Substitutions in a nanobody directed at an octopus F5/8 type C domain

The target was an F5/8 type C domain-containing protein from Octopus.

Target sequence: MLDLALSENGTKIGLATSSDEEYPPENIIDGKTETFWTMTGLFPQEFVLSFPSLMEINEIAILCCNVADLRIESSMKSSLDNDDWNFLAESTLPMLESELTEEKFLVNAKVQYLRFLILSGHDSFASVHKVTINGTSVR

Starting nanobody sequence: EVQLVESGGGLVQAGESLRLSCAASGSTEPLLIMGWYRQPPGKQREGVAAITNGGTELYAESVKGRFAISKANAKNTVYLQMNSLRPEDTAVYYCKVLEGTRFYWGQGTQVTVSS

Computed backbone of the complex, before any changes:
């Protein structure tokens, strides 16, 4: 299984609703837990992963801090400039006292884009440290 | 294991200022985020302010413009300057830090703002 979230495998951040020069959204896809994207605005916040080609995915994992209501949507369209998103998963993540929160979603979808909607937080700020995606290229 | 010691709490009148300090010891990795949370009487604990290792400052809306967070890296110490205090700022204030993937909390310091 290849981690499709990694930037070294061609995945890019297609969109993020906020960015800080020290903690940019690209930190989500570098495979490191010590780097992170920090959200610098009001909820809701979002980021979008753009894959280099159509992928078939079966598991999504997110490592984060203070994220509460999370919704994940997908698109098979060839352009990010669309409003045709399909529901994939959602959860209300716990606030852990002693460690970052990791949540995994078992899915079965063909995707060109994955949209992560952070609808609320446990705190006035939140961060995403890493996303891991298991799957294969469609071809 | 990281240990945190808060200080600087107390009783003040509305409109006055206080400065909280939190000293961290026992860390073996850089502290990625240091911050302050508070628990008002009878309410849930809420975030107040945080500062990242890179110096980015984050604030709750209710304290923007009144509170300022800062750090002294050489001392692994974070400060919260609280100006123009209001009775609704009354709470136990907790220091929280992130080392690696683990959070550590201080014991809390009481801040009471009388009208």

All structures were computed, and every outcome came from comparing predicted interfaces rather than from measurement.

The first design changed glycine 54 to lysine and tyrosine 59 to phenylalanine, both in the binder's CDR2 loop (residues are numbered sequentially along each chain). It was predicted to associate with the target more readily than the starting nanobody, which had no reliable docking position. Lys54 lay against target Tyr23 and hydrogen-bonded to it through the backbone, while Phe59 made no lasting contact. This suggested a role for the lysine, although the substitutions were not tested separately. The design became the current lead.

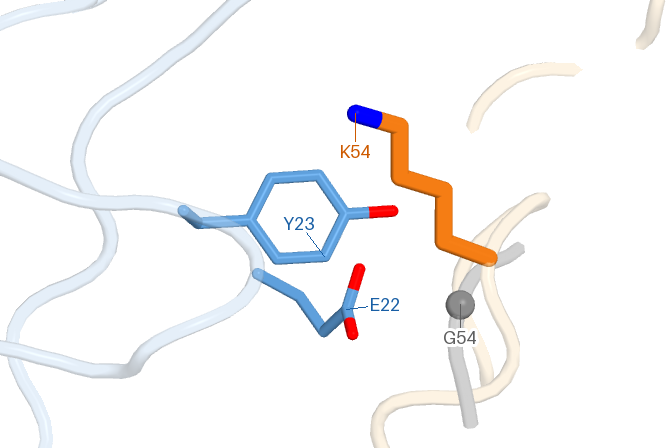
Glycine 54 to lysine near target Glu22 and Tyr23, with the old residue in gray, the new side chain in orange and target residues in blue. Dashes in these pictures mark polar contacts in a single prediction; only those that persist from model to model count as bonds in the text.

Changing leucine 98 to alanine, in CDR3, gave a predicted loss of binding relative to the current lead. Binder Leu98 had rested against target Leu100, and with alanine the nanobody could no longer be placed with confidence. A methyl group was probably too short to maintain this hydrophobic contact, and leucine was retained.

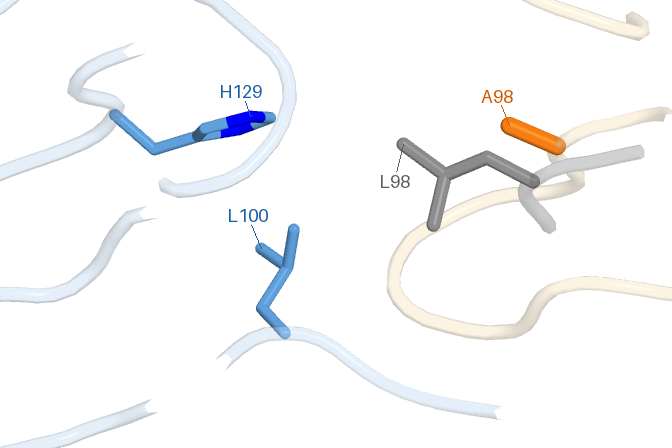
Leucine 98 to alanine, with target Leu100 and His129.

When arginine 102 to leucine was introduced in CDR3, the modelled complex was tighter. Binder Arg102 had formed a salt bridge with target Glu99, whereas leucine only grazed target Ser98 and Glu99. Exposed salt bridges often contribute little, because both charges must shed water to pair, but the contacts did not explain the gain. The substitution was carried forward.

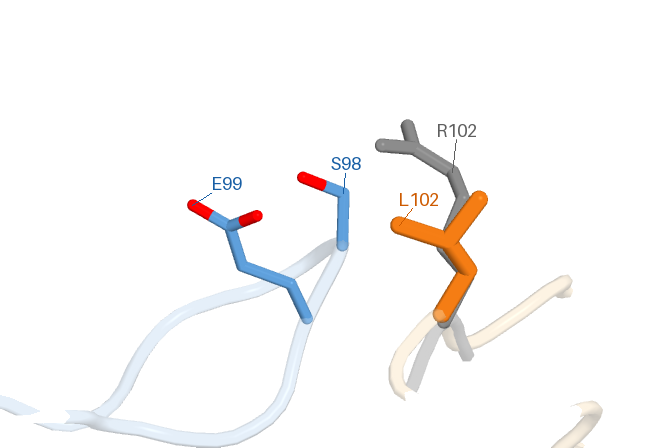
Arginine 102 to leucine, beside target Ser98 and Glu99.

Leucine 98 to lysine was flagged for a large predicted loss of affinity. The contact with target Leu100 gave way to an uncertain binding arrangement. Lysine has ample length, but its charged tip would be costly to bury beside a hydrocarbon side chain. The current lead was unchanged.

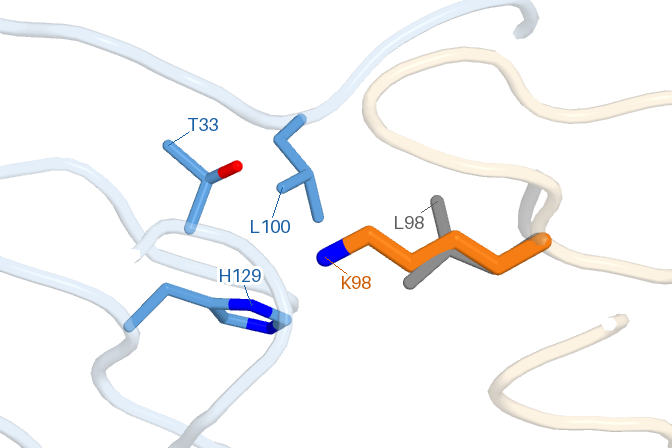
Leucine 98 to lysine, superimposed on the earlier design's pose, with target Thr33, Leu100 and His129.

In the presence of leucine 98 to histidine, predicted binding appeared greatly diminished. No dependable complex emerged. The flat, polar imidazole ring was presumably a poor replacement for an aliphatic side chain against target Leu100, and the substitution was discarded.

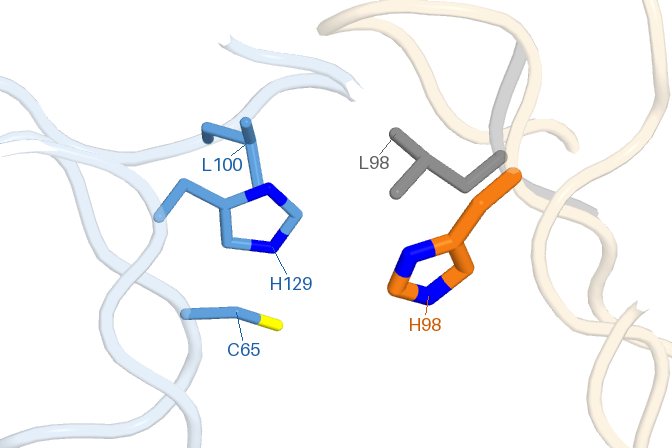
Leucine 98 to histidine, with target Cys65, Leu100 and His129.

A design changing threonine 101 to arginine, in CDR3, was predicted to associate less readily than the current lead. Binder Thr101 had contacted target Thr33 and Leu100, sharing a main-chain hydrogen bond with the latter. Arginine preserved the interactions with Leu100, exchanged Thr33 for target Leu63 and added a salt bridge to target Glu102. The ion pair may not have repaid the lost contact and the cost of immobilizing a long side chain. Threonine stayed.

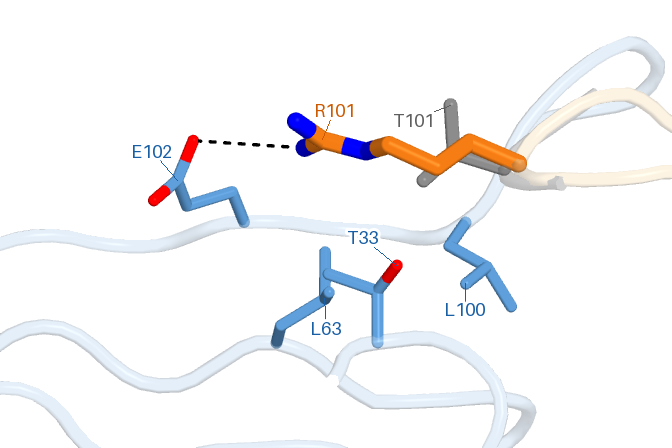
Threonine 101 to arginine, among target Thr33, Leu63, Leu100 and Glu102.

Threonine 56 to asparagine, in CDR2, was examined together with threonine 101 to serine, and the computed result was a large loss of binding. In the current lead, Thr56 hydrogen-bonded to target Asp20 and leaned on Tyr23, while binder Thr101 met target Thr33 and Leu100. The variant had no well-defined placement. Both replacements remained polar but lacked threonine's methyl group and branching, so either could have disturbed packing. Neither was kept.

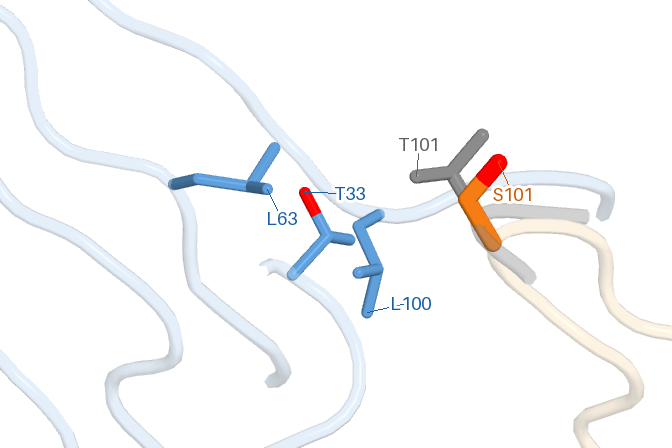
Threonine 101 to serine, with target Thr33, Leu63 and Leu100.

When leucine 98 to serine was introduced, the modelled complex was far weaker. Its geometry also became unreliable. Being both short and polar, serine probably offered target Leu100 little of the nonpolar surface that leucine had supplied. The current lead stood.

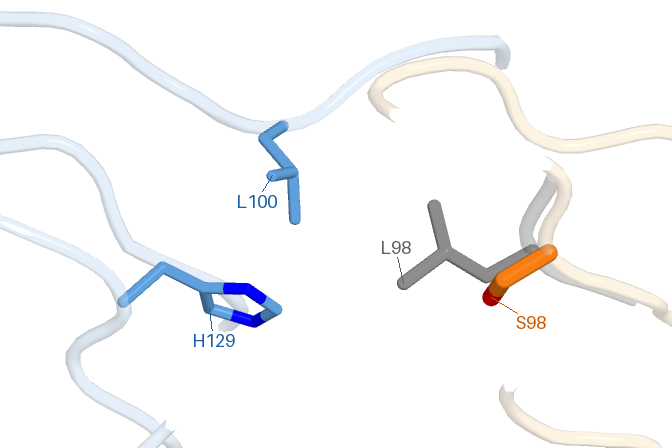
Leucine 98 to serine, near target Leu100 and His129.

Combining threonine 52 to isoleucine, in CDR2, with phenylalanine 103 to aspartate, in CDR3, pointed to a severe loss of predicted affinity. Binder Thr52 had hydrogen-bonded to target Tyr23 and touched both it and Phe36. Binder Phe103 had nestled against target Cys65 and the loop from Glu97 to Leu100, with a main-chain hydrogen bond to Ser98. The variant could not be docked convincingly and was dropped. Replacing an aromatic ring with a negative charge beside target Glu97 and Glu99 was a plausible cause, though the isoleucine could also have contributed.

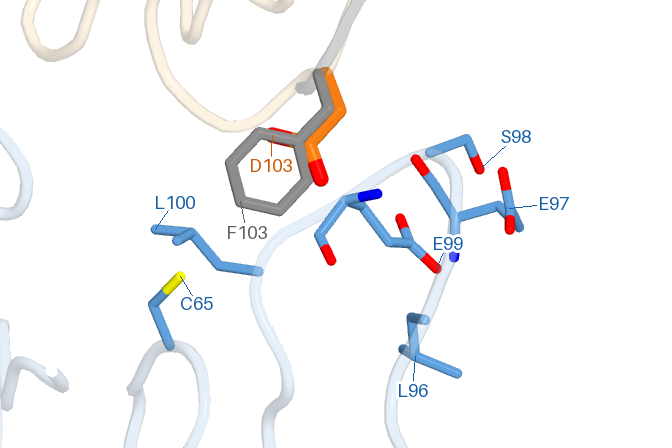
Phenylalanine 103 to aspartate, superimposed on the earlier design's pose, with target Cys65 and Leu96 through Leu100.

With leucine 98 to glycine and leucine 102 to glutamine, modelled binding appeared sharply reduced. The first leucine had pressed against target Leu100 and the second had brushed target Ser98 and Glu99, and without them no clear binding mode remained. The earlier results at position 98 made glycine a likely cause, but its effect could not be separated from that of glutamine. Both leucines were retained.

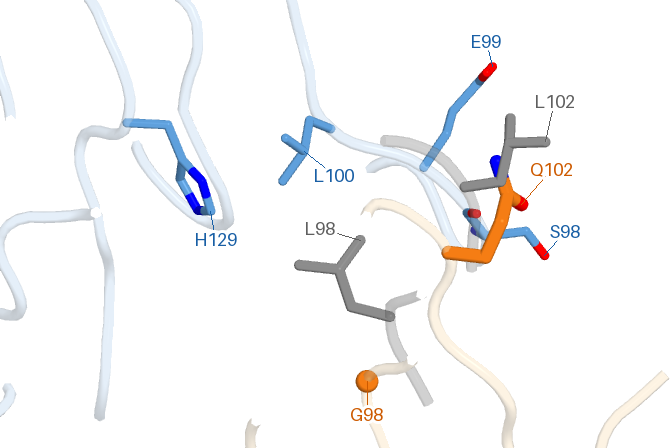
Leucine 102 to glutamine and leucine 98 to glycine, with target Ser98, Glu99, Leu100 and His129.

The design carrying leucine 32 to isoleucine, in CDR1, and phenylalanine 103 to tyrosine was expected to associate far less readily than the current lead. Binder Leu32 had lain against target Glu34, and binder Phe103 against target Cys65 and the Glu97 to Leu100 loop. Although both substitutions were conservative, the nanobody's position became uncertain. The added hydroxyl or the shifted branch may have spoiled a close fit, and the pair was set aside.

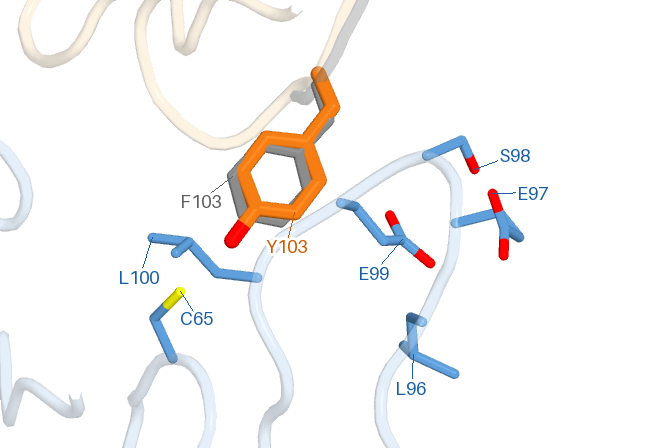
Phenylalanine 103 to tyrosine, with target Cys65 and Leu96 through Leu100.

For isoleucine 33 to alanine, in CDR1, with glycine 100 to serine, in CDR3, predicted binding was roughly on a par with the current lead. Alanine gave up the contact that binder Ile33 had made with target Phe36, while serine, like glycine, only skimmed target Leu100. Both positions seemed tolerant, unless opposing effects had cancelled. Neither substitution was adopted.

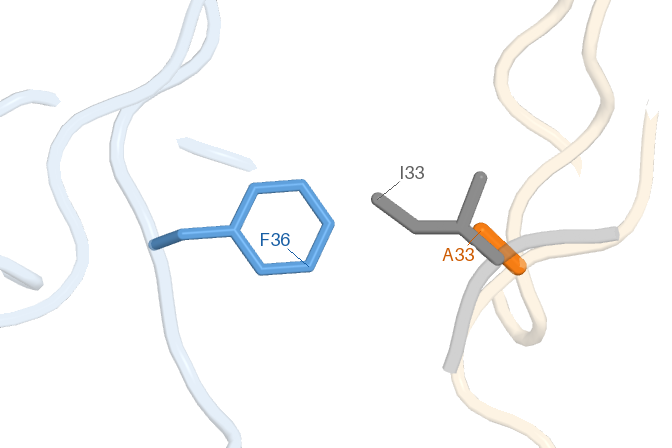
Isoleucine 33 to alanine, beside target Phe36.

When leucine 102 to alanine was introduced, the computed complex was much weaker. Binder Leu102 had made only glancing contact with target Ser98 and Glu99, yet shortening it left no trustworthy docking arrangement. The contacts did not account for this; perhaps a larger side chain helped to shape CDR3. Leucine remained in the current lead.

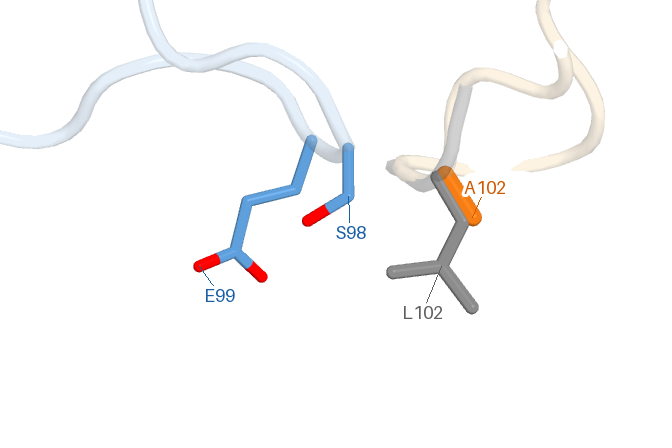
Leucine 102 to alanine, with target Ser98 and Glu99.

Threonine 52 to alanine was flagged for a predicted gain in affinity. Alanine still touched target Tyr23 but lost the hydrogen bond to it and the contact with target Phe36. Elsewhere, the backbone of binder Gly47 lost a hydrogen bond to target Asp123. These losses did not explain the improvement, although a nonpolar group may have suited the aromatic surroundings better than a partly buried hydroxyl. This design became the current lead.

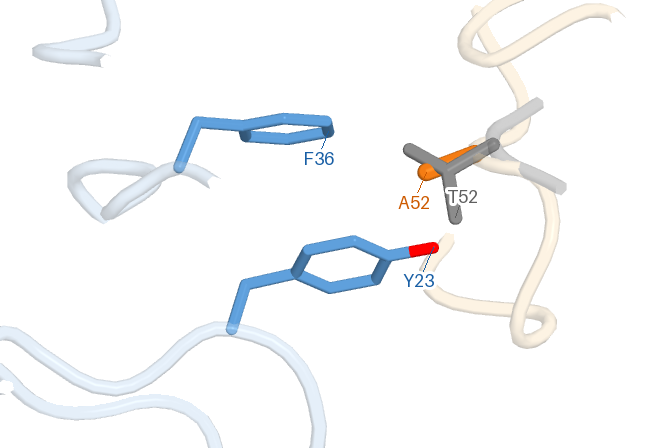
Threonine 52 to alanine, with target Tyr23 and Phe36.

In the presence of lysine 54 to isoleucine, predicted binding appeared greatly diminished. In the current lead, Lys54 lay along target Glu22 and Tyr23 and made a backbone hydrogen bond to Tyr23, whereas the variant found no settled position. Lysine's charge may have complemented this acidic loop, and the beta-branched isoleucine may also have strained the CDR2 backbone. Lysine was kept.

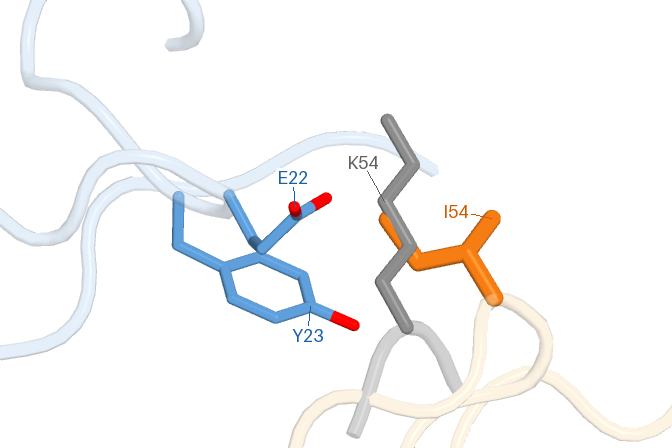
Lysine 54 to isoleucine, near target Glu22 and Tyr23.

A design combining isoleucine 33 to methionine, alanine 52 to methionine and asparagine 53 to lysine was predicted to associate more readily than the current lead. Binder Met33 lost isoleucine's contact with target Phe36, but binder Met52 reached both Phe36 and Tyr23, where alanine had met only Tyr23. Next to it in CDR2, Lys53 kept the backbone hydrogen bond to target Tyr23 while giving up the one made by asparagine's side chain. Flexible methionine fits well against aromatic rings, and lysine may have suited the nearby acidic residues, but no single substitution could be credited. All three entered the current lead.

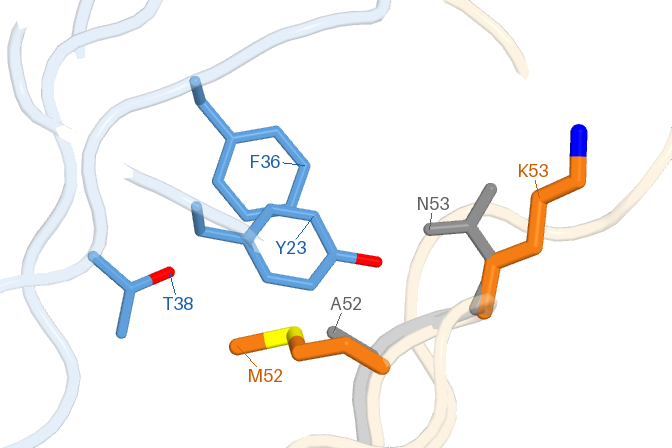
Alanine 52 to methionine and asparagine 53 to lysine, with target Tyr23, Phe36 and Thr38.

Leucine 98 to tyrosine was then examined, and the result was a large predicted loss of binding relative to the current lead. With leucine no longer facing target Leu100, the complex was poorly defined. The rigid phenol ring was probably too bulky or too polar for the site, and it was not adopted.

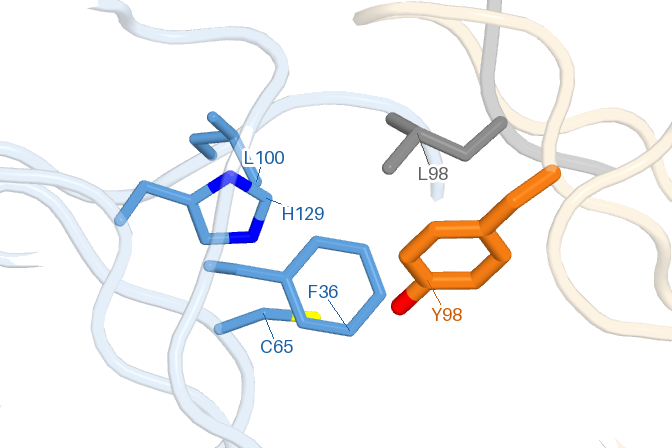
Leucine 98 to tyrosine, among target Phe36, Cys65, Leu100 and His129.

The best design overall therefore differed from the starting nanobody by Met33, Met52, Lys53, Lys54, Phe59 and Leu102. Its predicted binding was far better, and its interface was modelled with confidence.

Final nanobody sequence: EVQLVESGGGLVQAGESLRLSCAASGSTEPLLMMGWYRQPPGKQREGVAAIMKKGTELFAESVKGRFAISKANAKNTVYLQMNSLRPEDTAVYYCKVLEGTLFYWGQGTQVTVSS

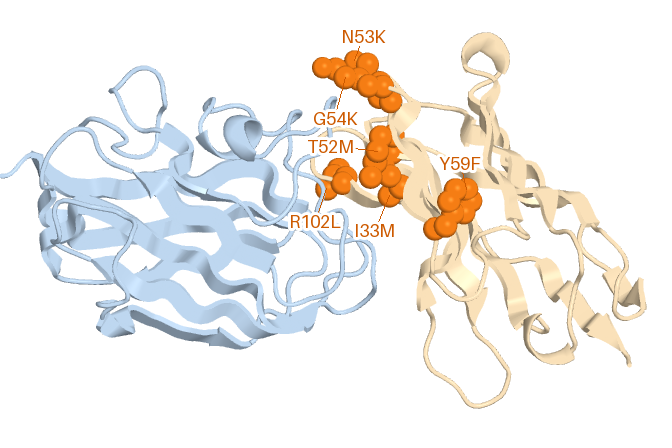
The whole final complex, with the target in pale blue, the binder in pale orange and the side chains that differ from the start as orange spheres.

The predictions favored a binder that engaged two patches of this target. At the target's Glu97 to Leu100 loop, binder Thr101 and Phe103 supplied packing and main-chain hydrogen bonds, and binder Leu98 met target Leu100. From the framework, Arg45 formed a salt bridge and Trp105 formed hydrogen bonds with target Glu97. Leucine was preferred at binder position 98 over every smaller, polar, charged or aromatic replacement tried. It was also preferred over arginine and alanine at 102, as was threonine over arginine at 101. Phenylalanine seemed the safest choice at 103, although it was only replaced in combination with other substitutions.

At the patch around target Tyr23 and Phe36, the predictions favored nonpolar alanine or methionine at binder position 52 and lysine at 54, with the backbone at 53 and 54 hydrogen-bonded to Tyr23. Binder Thr56 added a hydrogen bond to target Asp20, binder Leu32 contacted target Glu34, and binder Ala50 and Leu58 rested on target Phe125. Binder positions 33, 59 and 100 made little direct contact. The changes to avoid, by these predictions, were replacing binder Leu98, trimming Leu102 to alanine, putting isoleucine at 54, and choosing arginine at 101 or 102 merely because it could form a salt bridge.